Designing a minibinder for aminoglycoside N(6')-acetyltransferase type 1

This site on aminoglycoside N(6')-acetyltransferase type 1 poses a problem of mixed charge. The target's acidic Glu32, Asp36, Glu79 and Asp115 share a surface with basic Arg39 and Arg64 and the rings of Trp25, Phe33 and Tyr66. A binder must cover the rings without stranding charged groups away from water. All structures and binding outcomes here come from computation, not measurement.

Target sequence: MTGLLVRAATNEDVEGWLRLRLALWPHGEEAEFLDDIRRLLDDGRAFVAEEDERLVGFAEFSLRPYAEGCESSPVPYLEGWYVRPDARRRGYGRALVSAFESWAREHGFREVASDVLLENTESQQAHEALGFQEVERLVVYRKELTRE

Starting binder, with 75 residues and two helices: SFLLKREFRQLLASLKGKEKRFQFLSNFLAEAAKRGEDSPEVREARKEAKRTLEKMGKIIEAMEELLEEMEKENQ

Predicted starting complex, target first:
């Protein structure tokens, strides 16, 4: 734990953060990601984990007016939370969430929220290990249309 | 924006889920009314139906706020 570098994101982090976002959401478009990153930087809503002068993880959040299972509004919402596979199990994930929670407490929030896909068991276990409680499950559907 | 679209999709999915739950509760209560039933289950279903409607209203308000934010991005 001591010696882990987690800090607020800065403009110098944009390229590394973009690559981590693409690993988290591989179907996303870079132009939209850069728009989000600029807005999040302007609002100070992201933390990065750094190892050997390389980004190994990030946590980004927003203030949502509605989050399932929450009593307050707005509520800080952990939008993206990712650590490179080769840096996992070294405490970076916990340090990133701890920074987010400290931010939330300092700004007067009493709860935070997040979501995880139903098929992502690893992320579900990581959230539960950090004290998040599952409050809702949603079923979504997709159908690919075949061409003839 | 990717995050704004993601939030909107999640709000819409939540709203659709609550609509389905409310329809189920409404049908259950309508059948109970035909039988003149007033049981703990009926009373609890009534409370849940009211809370479901309240949550749907909050979701709609959040969607309106989000649409305004999306319009600002398109200026």
């Amino acid at each position: 734990m001591t010696g882990l570098l987690v800090r607020a994101a800065t403009n110098e982090d944009v390229e590394g953060w973009l690559r981590l976002r693409l690993a988290l959401w591989p179907h996303g478009e870079e132009a939209e990601f850069l728009d989000d990153i600029r807005r999040l930087l302007d609002d100070g809503r992201a933390f990065v984990a750094e190892e050997d002068e390389r980004l190994v993880g990030f946590a980004e959040f927003s203030l949502r007016p509605y989050a399932e299972g929450c009593e307050s509004s707005p509520v800080p919402y952990l939008e993206g939370w990712y650590v490179r596979p080769d840096a996992r199990r070294r405490g970076y994930g916990r340090a990133l969430v701890s920074a987010f929670e400290s931010w939330a407490r300092e700004h007067g929030f009493r709860e935070v929220a997040s979501d995880v896909l139903l098929e992502n068991t690893e992320s579900q276990q990581a959230h539960e290990a950090l004290g998040f409680q599952e409050v809702e499950r949603l079923v979504v559907y997709r159908k690919e249309l075949t061409r003839e | 924006s990717f995050l704004l679209k993601r939030e909107f999709r999640q709000l819409l999915a939540s709203l659709k889920g609550k609509e389905k739950r409310f329809q189920f509760l409404s049908n259950f209560l309508a059948e109970a009314a035909k039988r003149g039933e007033d049981s703990p289950e009926v009373r609890e279903a009534r409370k849940e139906a009211k809370r479901t409607l309240e949550k749907m209203g909050k979701i709609i308000e959040a969607m309106e706020e989000l649409l305004e934010e999306m319009e600002k991005e398109n200026q």

Each candidate is made from the baseline, the best design so far, and compared with it. Mutations always refer to the binder.

1. What do F2I, L3H, S14V and I59F do? The predicted effect is strongly negative. No reliable pose emerges, so only the old contacts offer clues. In binder helix 1, Phe2 lies against target Trp25 and Phe33, Leu3 against target Leu40, and Ser14 hydrogen-bonds to target Glu68. Losing the ring or the hydroxyl could matter, as could extra bulk at position 59 beside target Tyr66.

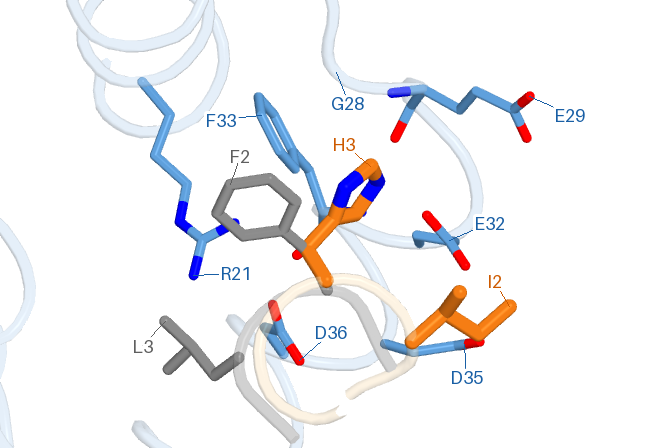
L3H and F2I overlaid on the baseline pose near target Phe33 and Asp36, with old side chains gray, new ones orange and target residues blue. Only one of the repeated predictions is pictured each time, with dashes for its possible hydrogen bonds; some don't hold up in repeat predictions, and the text doesn't count them.

2. How does helix 2 take R51K, M63I, E65I and L66V? The predicted effect is sharply negative, and the binder's placement becomes uncertain. Of the original residues, only binder Glu65 steadily touches the target, at Pro65. The contacts do not explain the result, though added β-branched residues may strain the helix.

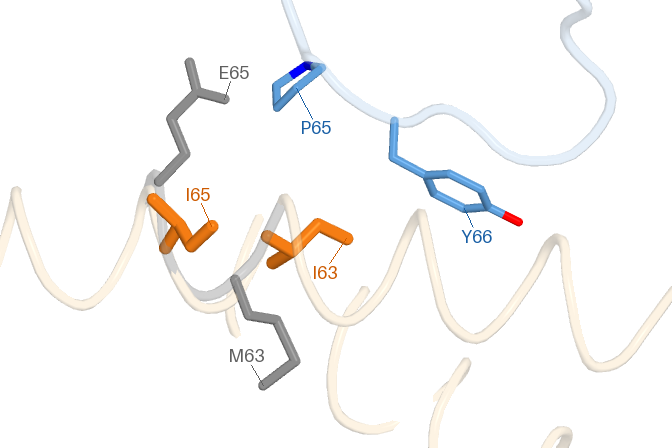
E65I and M63I overlaid on the baseline pose beside target Pro65 and Tyr66.

3. What follows from A49F, K55N, K58R and E73L, all in helix 2? The predicted effect is positive. Binder Arg58 keeps lysine's contact with target Tyr66 and adds a hydrogen bond to the target's Cys70 backbone, plausibly through its longer reach. Binder Asn55 settles against Tyr66, which lysine only grazed, and binder Leu73 gains contact with target Arg39, while position 49 stays off the interface. No mutation earns individual credit, and all four enter the baseline.

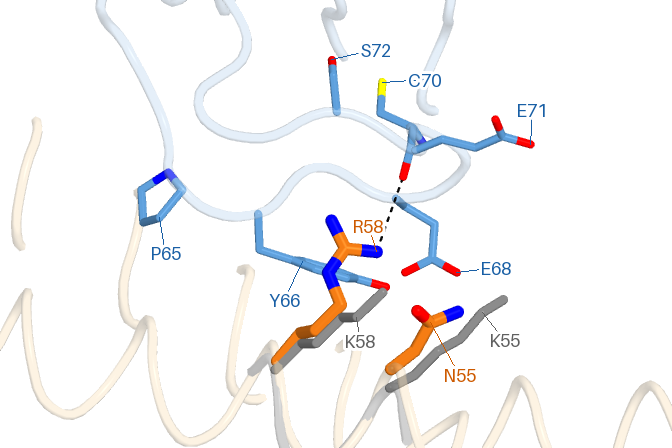
K58R and K55N beside target Tyr66, Glu68 and Cys70.

4. How do F2V, L3Y, R58E and A62F fare? Their predicted effect is heavily negative, with no dependable pose. Valine removes the ring at binder position 2, and glutamate cannot donate the hydrogen bond made by binder Arg58. The new rings may also crowd target Leu40 and Pro65.

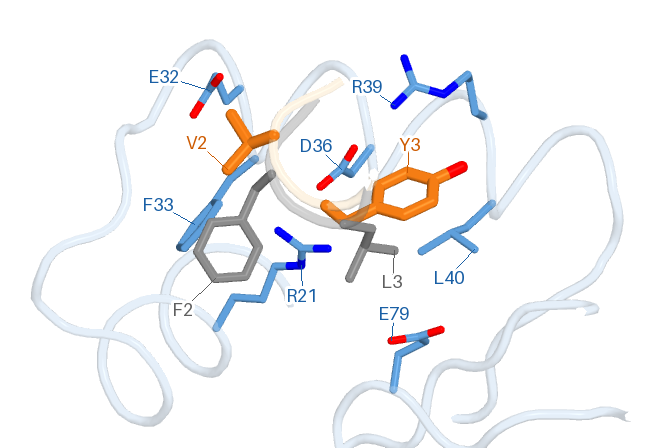
L3Y and F2V overlaid on the baseline pose near target Phe33, Asp36 and Leu40.

5. What happens with F2Y and Q10L in helix 1? The predicted effect is negative. Binder Tyr2 retains the aromatic contacts and also reaches target Gly28. Binder Leu10, however, gives up glutamine's hydrogen bonds to target Arg64 and Asp115 and rests against that aspartate. A hydrocarbon beside a carboxylate seems the likelier cost.

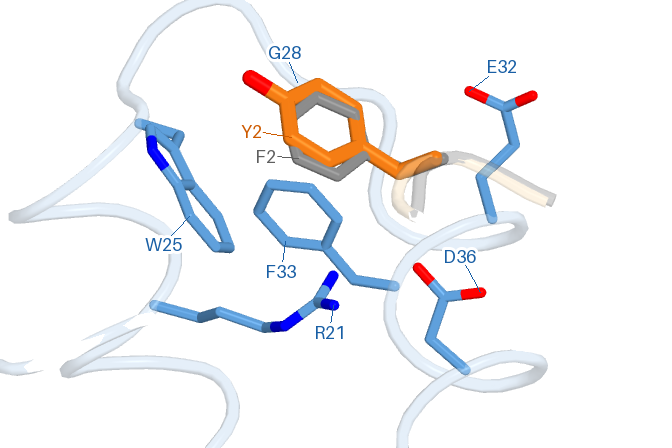
F2Y among target Trp25, Gly28 and Phe33.

6. And F2I with L3R? Here the predicted effect is strongly negative. Binder Ile2 touches target Phe33 but no longer Trp25, and binder Arg3 contacts target Glu79 without forming a salt bridge. Both positions lose their backbone hydrogen bonds to target Asp36. Binder Ser1 and Lys5 lose their polar partners too, suggesting that the whole helix tip is dislodged.

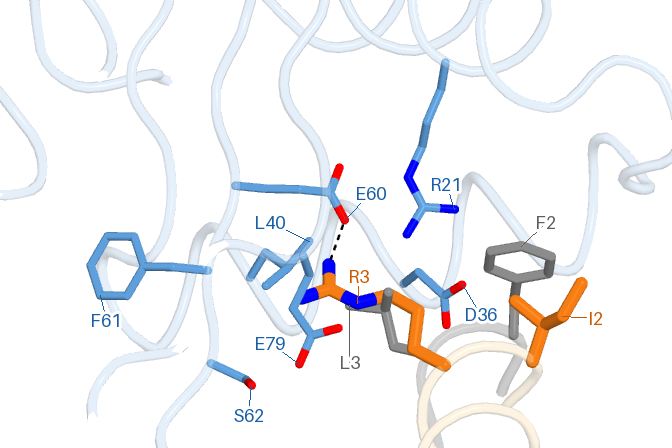
L3R and F2I near target Asp36, Leu40 and Glu79.

7. What comes of K5M, R6K, E7L and R58S? The combination has a negative predicted effect. Binder Met5 forfeits the salt bridge to target Glu32, and binder Ser58 is too short for the Cys70 hydrogen bond. Binder Lys6 still pairs with target Glu79 and Asp115 but leaves Trp25, while binder Leu7 stays against target Arg64. The lost polar links may explain the decline.

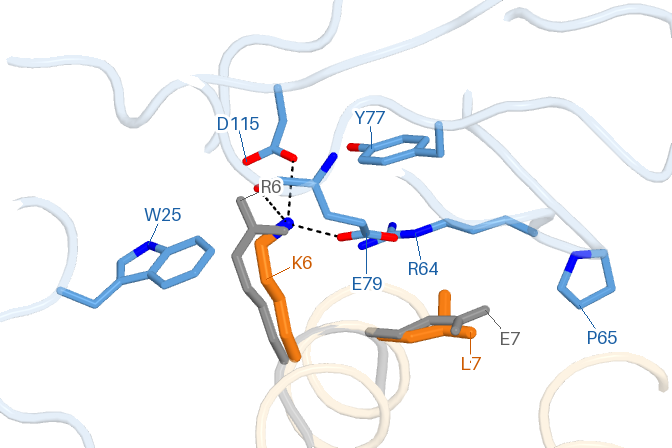
R6K and E7L near target Arg64, Glu79 and Asp115.

8. What about L3I, E7T, Q10N and R58N? The predicted effect is large and negative. Binder Ile3 preserves leucine's contacts, binder Thr7 adds a hydrogen bond to target Arg64, and the binder's tip gains contacts with target Glu32. But binder Asn10 hardly reaches target Arg64 and Asp115, and binder Asn58 loses the bond to target Cys70. Side-chain length may matter more than these gains.

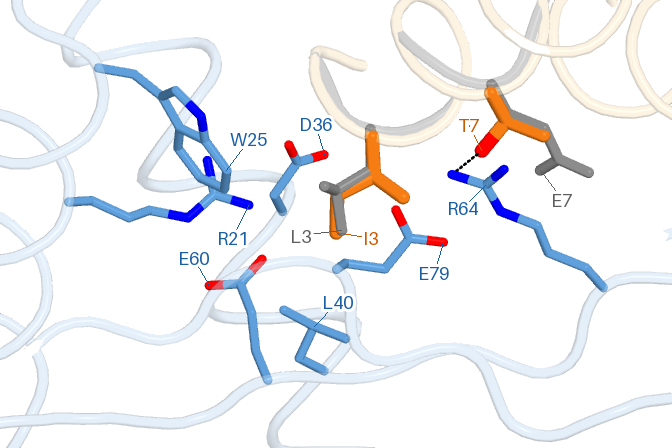
L3I and E7T near target Leu40, Arg64 and Glu79.

9. Where do F2L, R6Y, R58L and I59V lead? They have a strongly negative predicted effect and yield no trustworthy pose. Tyrosine cannot replace the salt bridges from binder Arg6 to target Glu79 and Asp115, a plausible cost. The binder also sheds its Phe2 ring and changes Arg58 and Ile59, which lie against target Tyr66.

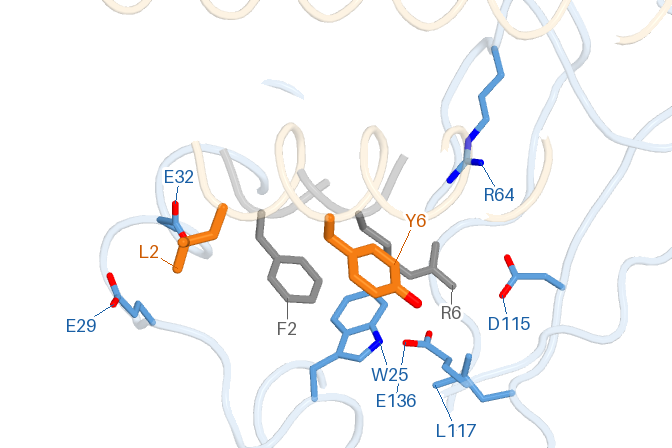
F2L and R6Y overlaid on the baseline pose near target Trp25, Arg64 and Asp115.

10. How does the binder respond to F2Y, L3A, Q10K and E65D? The predicted effect is steeply negative, and the pose is unresolved. Alanine may leave a gap where binder Leu3 meets target Leu40, and binder Lys10 could put positive charge beside target Arg64. Tyr2 keeps its contacts in candidate 5, making it a weaker suspect.

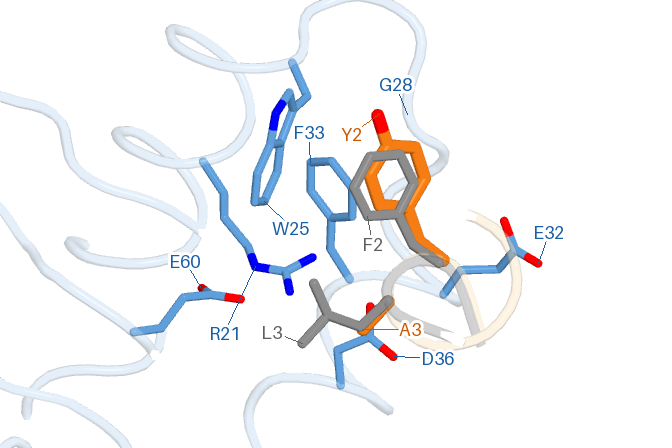
F2Y and L3A near target Trp25, Phe33 and Asp36.

11. What do R51K and E65I do as a pair? Their predicted effect is positive, and both join the baseline. Binder Lys51 forms a salt bridge with target Glu71, where arginine had no steady partner. Binder Ile65 lies against target Pro65, a nonpolar ring that glutamate only brushed. Both mutations appear in candidate 2, which casts suspicion on M63I or L66V there, although the baseline differs.

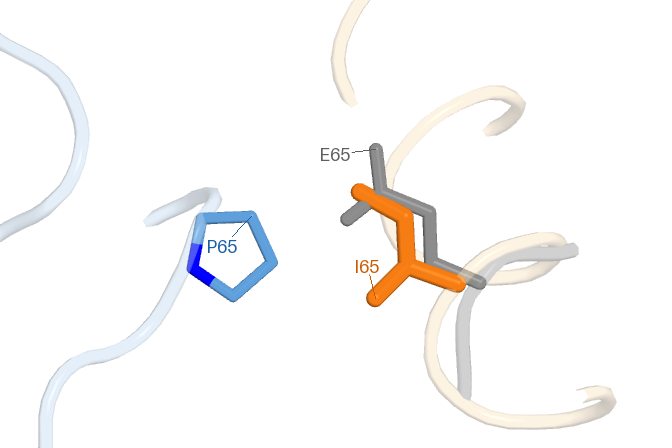
E65I beside target Pro65.

12. What is the result of S1I, R9S, K18A and I59L? The predicted effect is strongly negative, without a credible pose. In the baseline, binder Ser1 hydrogen-bonds to target Asp36 and Arg39, while binder Arg9 and Lys18 pair with target Glu136 and Glu68. Removing those polar groups together may be too costly, though the change against target Tyr66 could contribute.

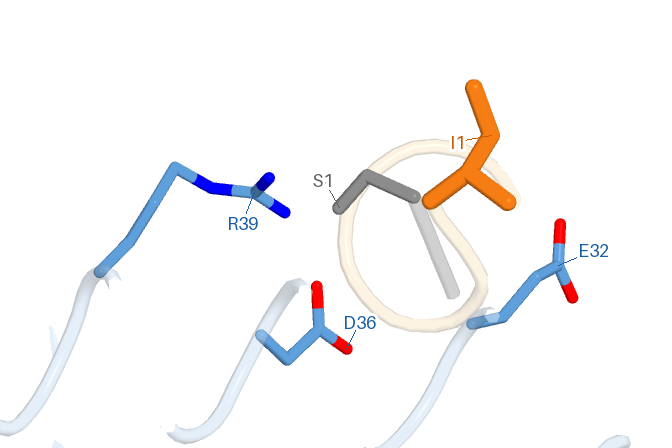
S1I overlaid on the baseline pose near target Glu32, Asp36 and Arg39.

13. How about R9A and E61V? The predicted effect is roughly neutral, and the baseline stands. Binder Ala9 drops the salt bridge to target Glu136, while position 61 has no steady contact either way. That bridge appears dispensable, unless valine offsets its loss.

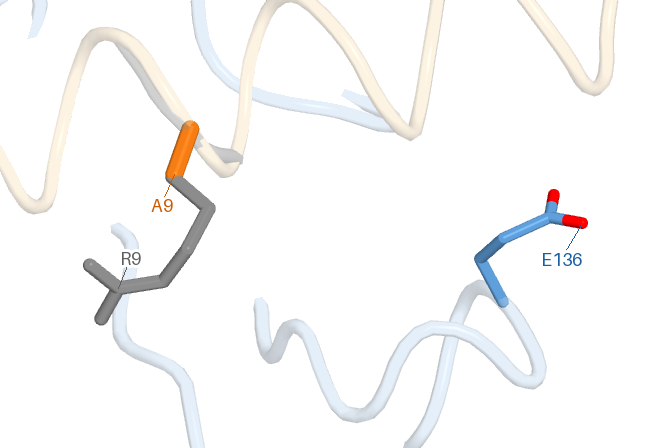
R9A beside target Glu136.

14. What changes with E7W, Q10Y, K51R and A62K? A large negative effect is predicted, and the binder's position is unclear. Bulky rings at binder positions 7 and 10 may crowd target Arg64. Lysine also demands more room than binder Ala62 beside target Pro65, and reverting position 51 risks the bridge to target Glu71.

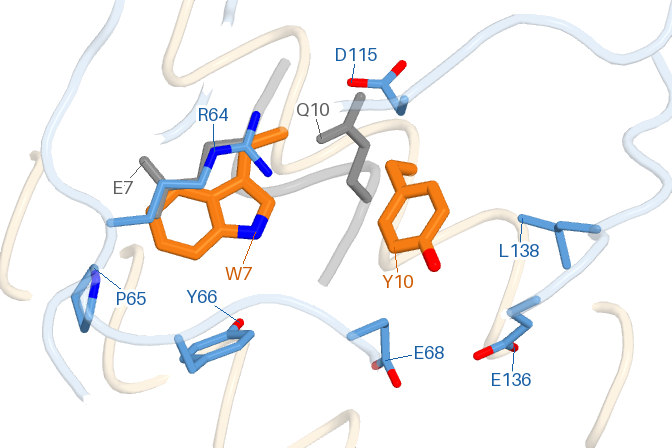
Q10Y and E7W near target Arg64, Asp115 and Leu138.

15. How do the conservative E7Q and R58K compare? The predicted effect is negative. Binder Gln7 stays against target Arg64 and removes a like-charge pairing with target Glu79. Yet binder Lys58, though still on target Tyr66, misses the Cys70 backbone, and binder Lys51 loses its bridge to target Glu71. Arginine probably offers something here beyond charge.

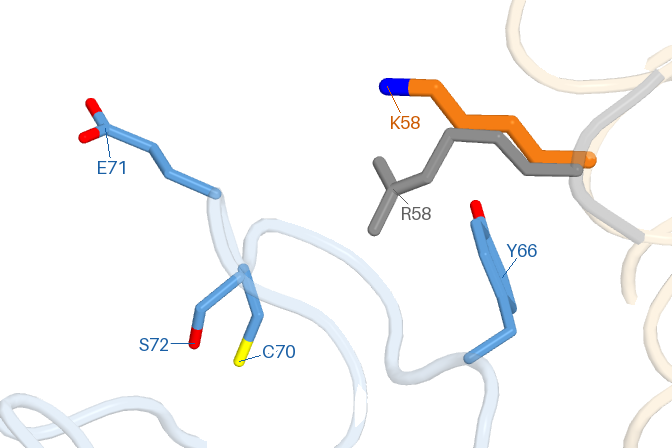
R58K beside target Tyr66, Cys70 and Glu71.

16. What do L12Q, A13E, E54H and I60R bring? The predicted effect is positive, so all four are carried forward. None of these binder positions steadily touches the target before or after, leaving the gain unexplained by contacts. More polar side chains might simply suit the binder's surface.

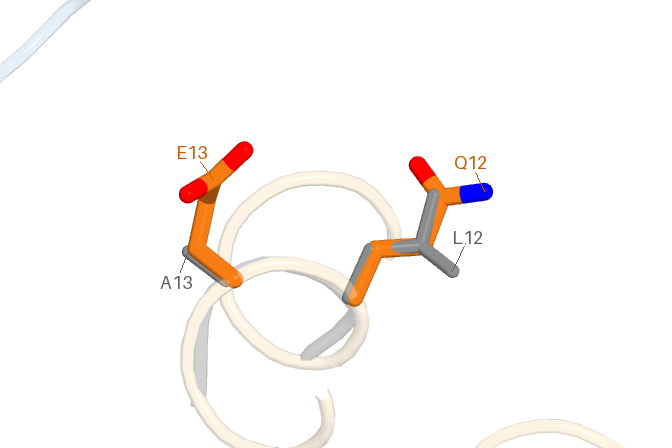
A13E and L12Q, with no target residue close enough to draw.

17. What follows S1W, R6F, E7D and N55M? The predicted effect is strongly negative, and no pose can be trusted. As in candidate 9, a neutral ring replaces binder Arg6, probably leaving target Glu79 and Asp115 without their partner. Tryptophan also removes the small hydroxyl side chain of binder Ser1 beside target Asp36.

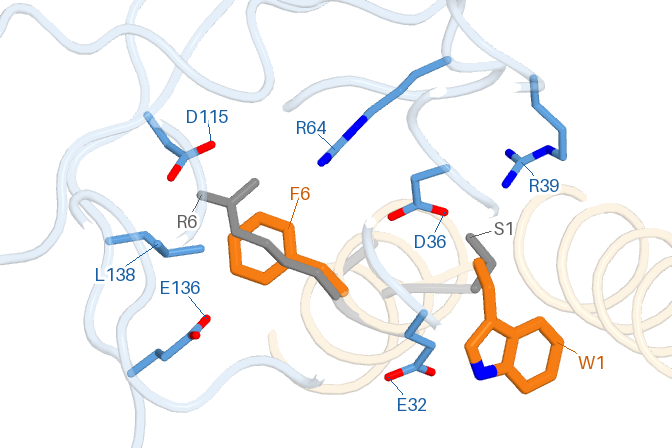
R6F and S1W overlaid on the baseline pose near target Asp36, Arg39 and Asp115.

18. How do L3K, L4M, E7D and N55L turn out? Their predicted effect is deeply negative, with the pose in doubt. Binder Lys3 brings charge to leucine's place against target Leu40, echoing L3R in candidate 6. The shorter Asp7 could also weaken contact with target Arg64, so the cause remains open.

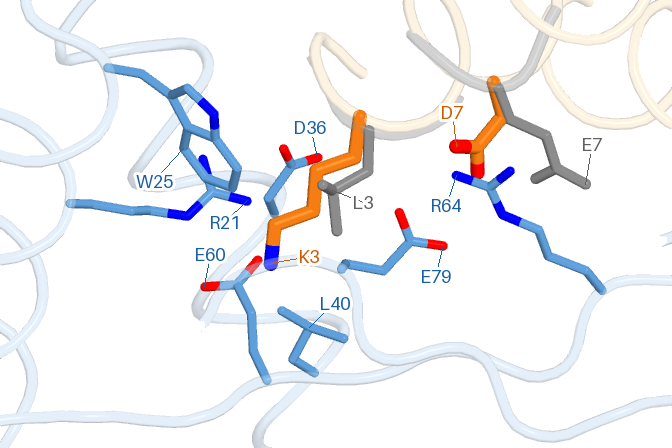
L3K and E7D overlaid on the baseline pose near target Leu40, Arg64 and Glu79.

19. What do L4E and Q10E do? The predicted effect is strongly negative. Binder Glu10 turns a hydrogen bond with target Arg64 into a salt bridge, but sits close to target Asp115, where repulsion may outweigh the gain. Binder Glu4 has no steady partner, and the backbone of binder Phe2 loses its bond to target Asp36.

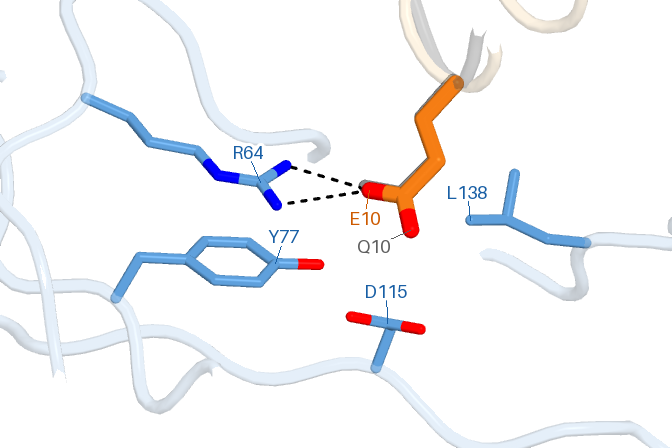
Q10E among target Arg64, Tyr77, Asp115 and Leu138.

The best design is candidate 16, which also carries the mutations of candidates 3 and 11. Its modelled interface is confident, and it is predicted to be far better than the start.

Final sequence: SFLLKREFRQLQESLKGKEKRFQFLSNFLAEAAKRGEDSPEVREARKEFKKTLHNMGRIREAMEILLEEMEKLNQ

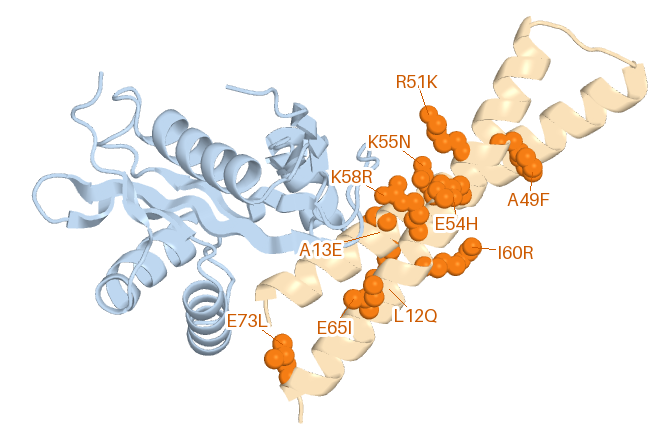
The final complex, with the target pale blue, the binder pale orange and side chains that differ from the start as orange spheres.

What does this target want? Mutations always come in groups here, so each preference is an inference. At the binder's tip, the predictions favor a small polar Ser1, an aromatic Phe2 against target Trp25 and Phe33, and an aliphatic Leu3 against target Leu40, with backbone hydrogen bonds to target Asp36. Further along, they favor positive charges at binder positions 5 and 6 for target Glu32, Glu79 and Asp115, and a neutral Gln10 long enough to reach target Arg64. Binder Ser14 and Lys18 supply polar partners for target Glu68.

On helix 2, the predictions favor binder Asn55, Arg58 and Ile59 around target Tyr66, with the arginine reaching the target's Cys70 backbone. Nonpolar binder residues Ala62, Ile65 and Leu66 cover target Pro65, and binder Leu73 meets target Arg39. The predictions weigh against losing the ring at binder position 2, adding charge at 3 or 10, placing rings at 6, 7 or 10, and shortening Gln10 or Arg58.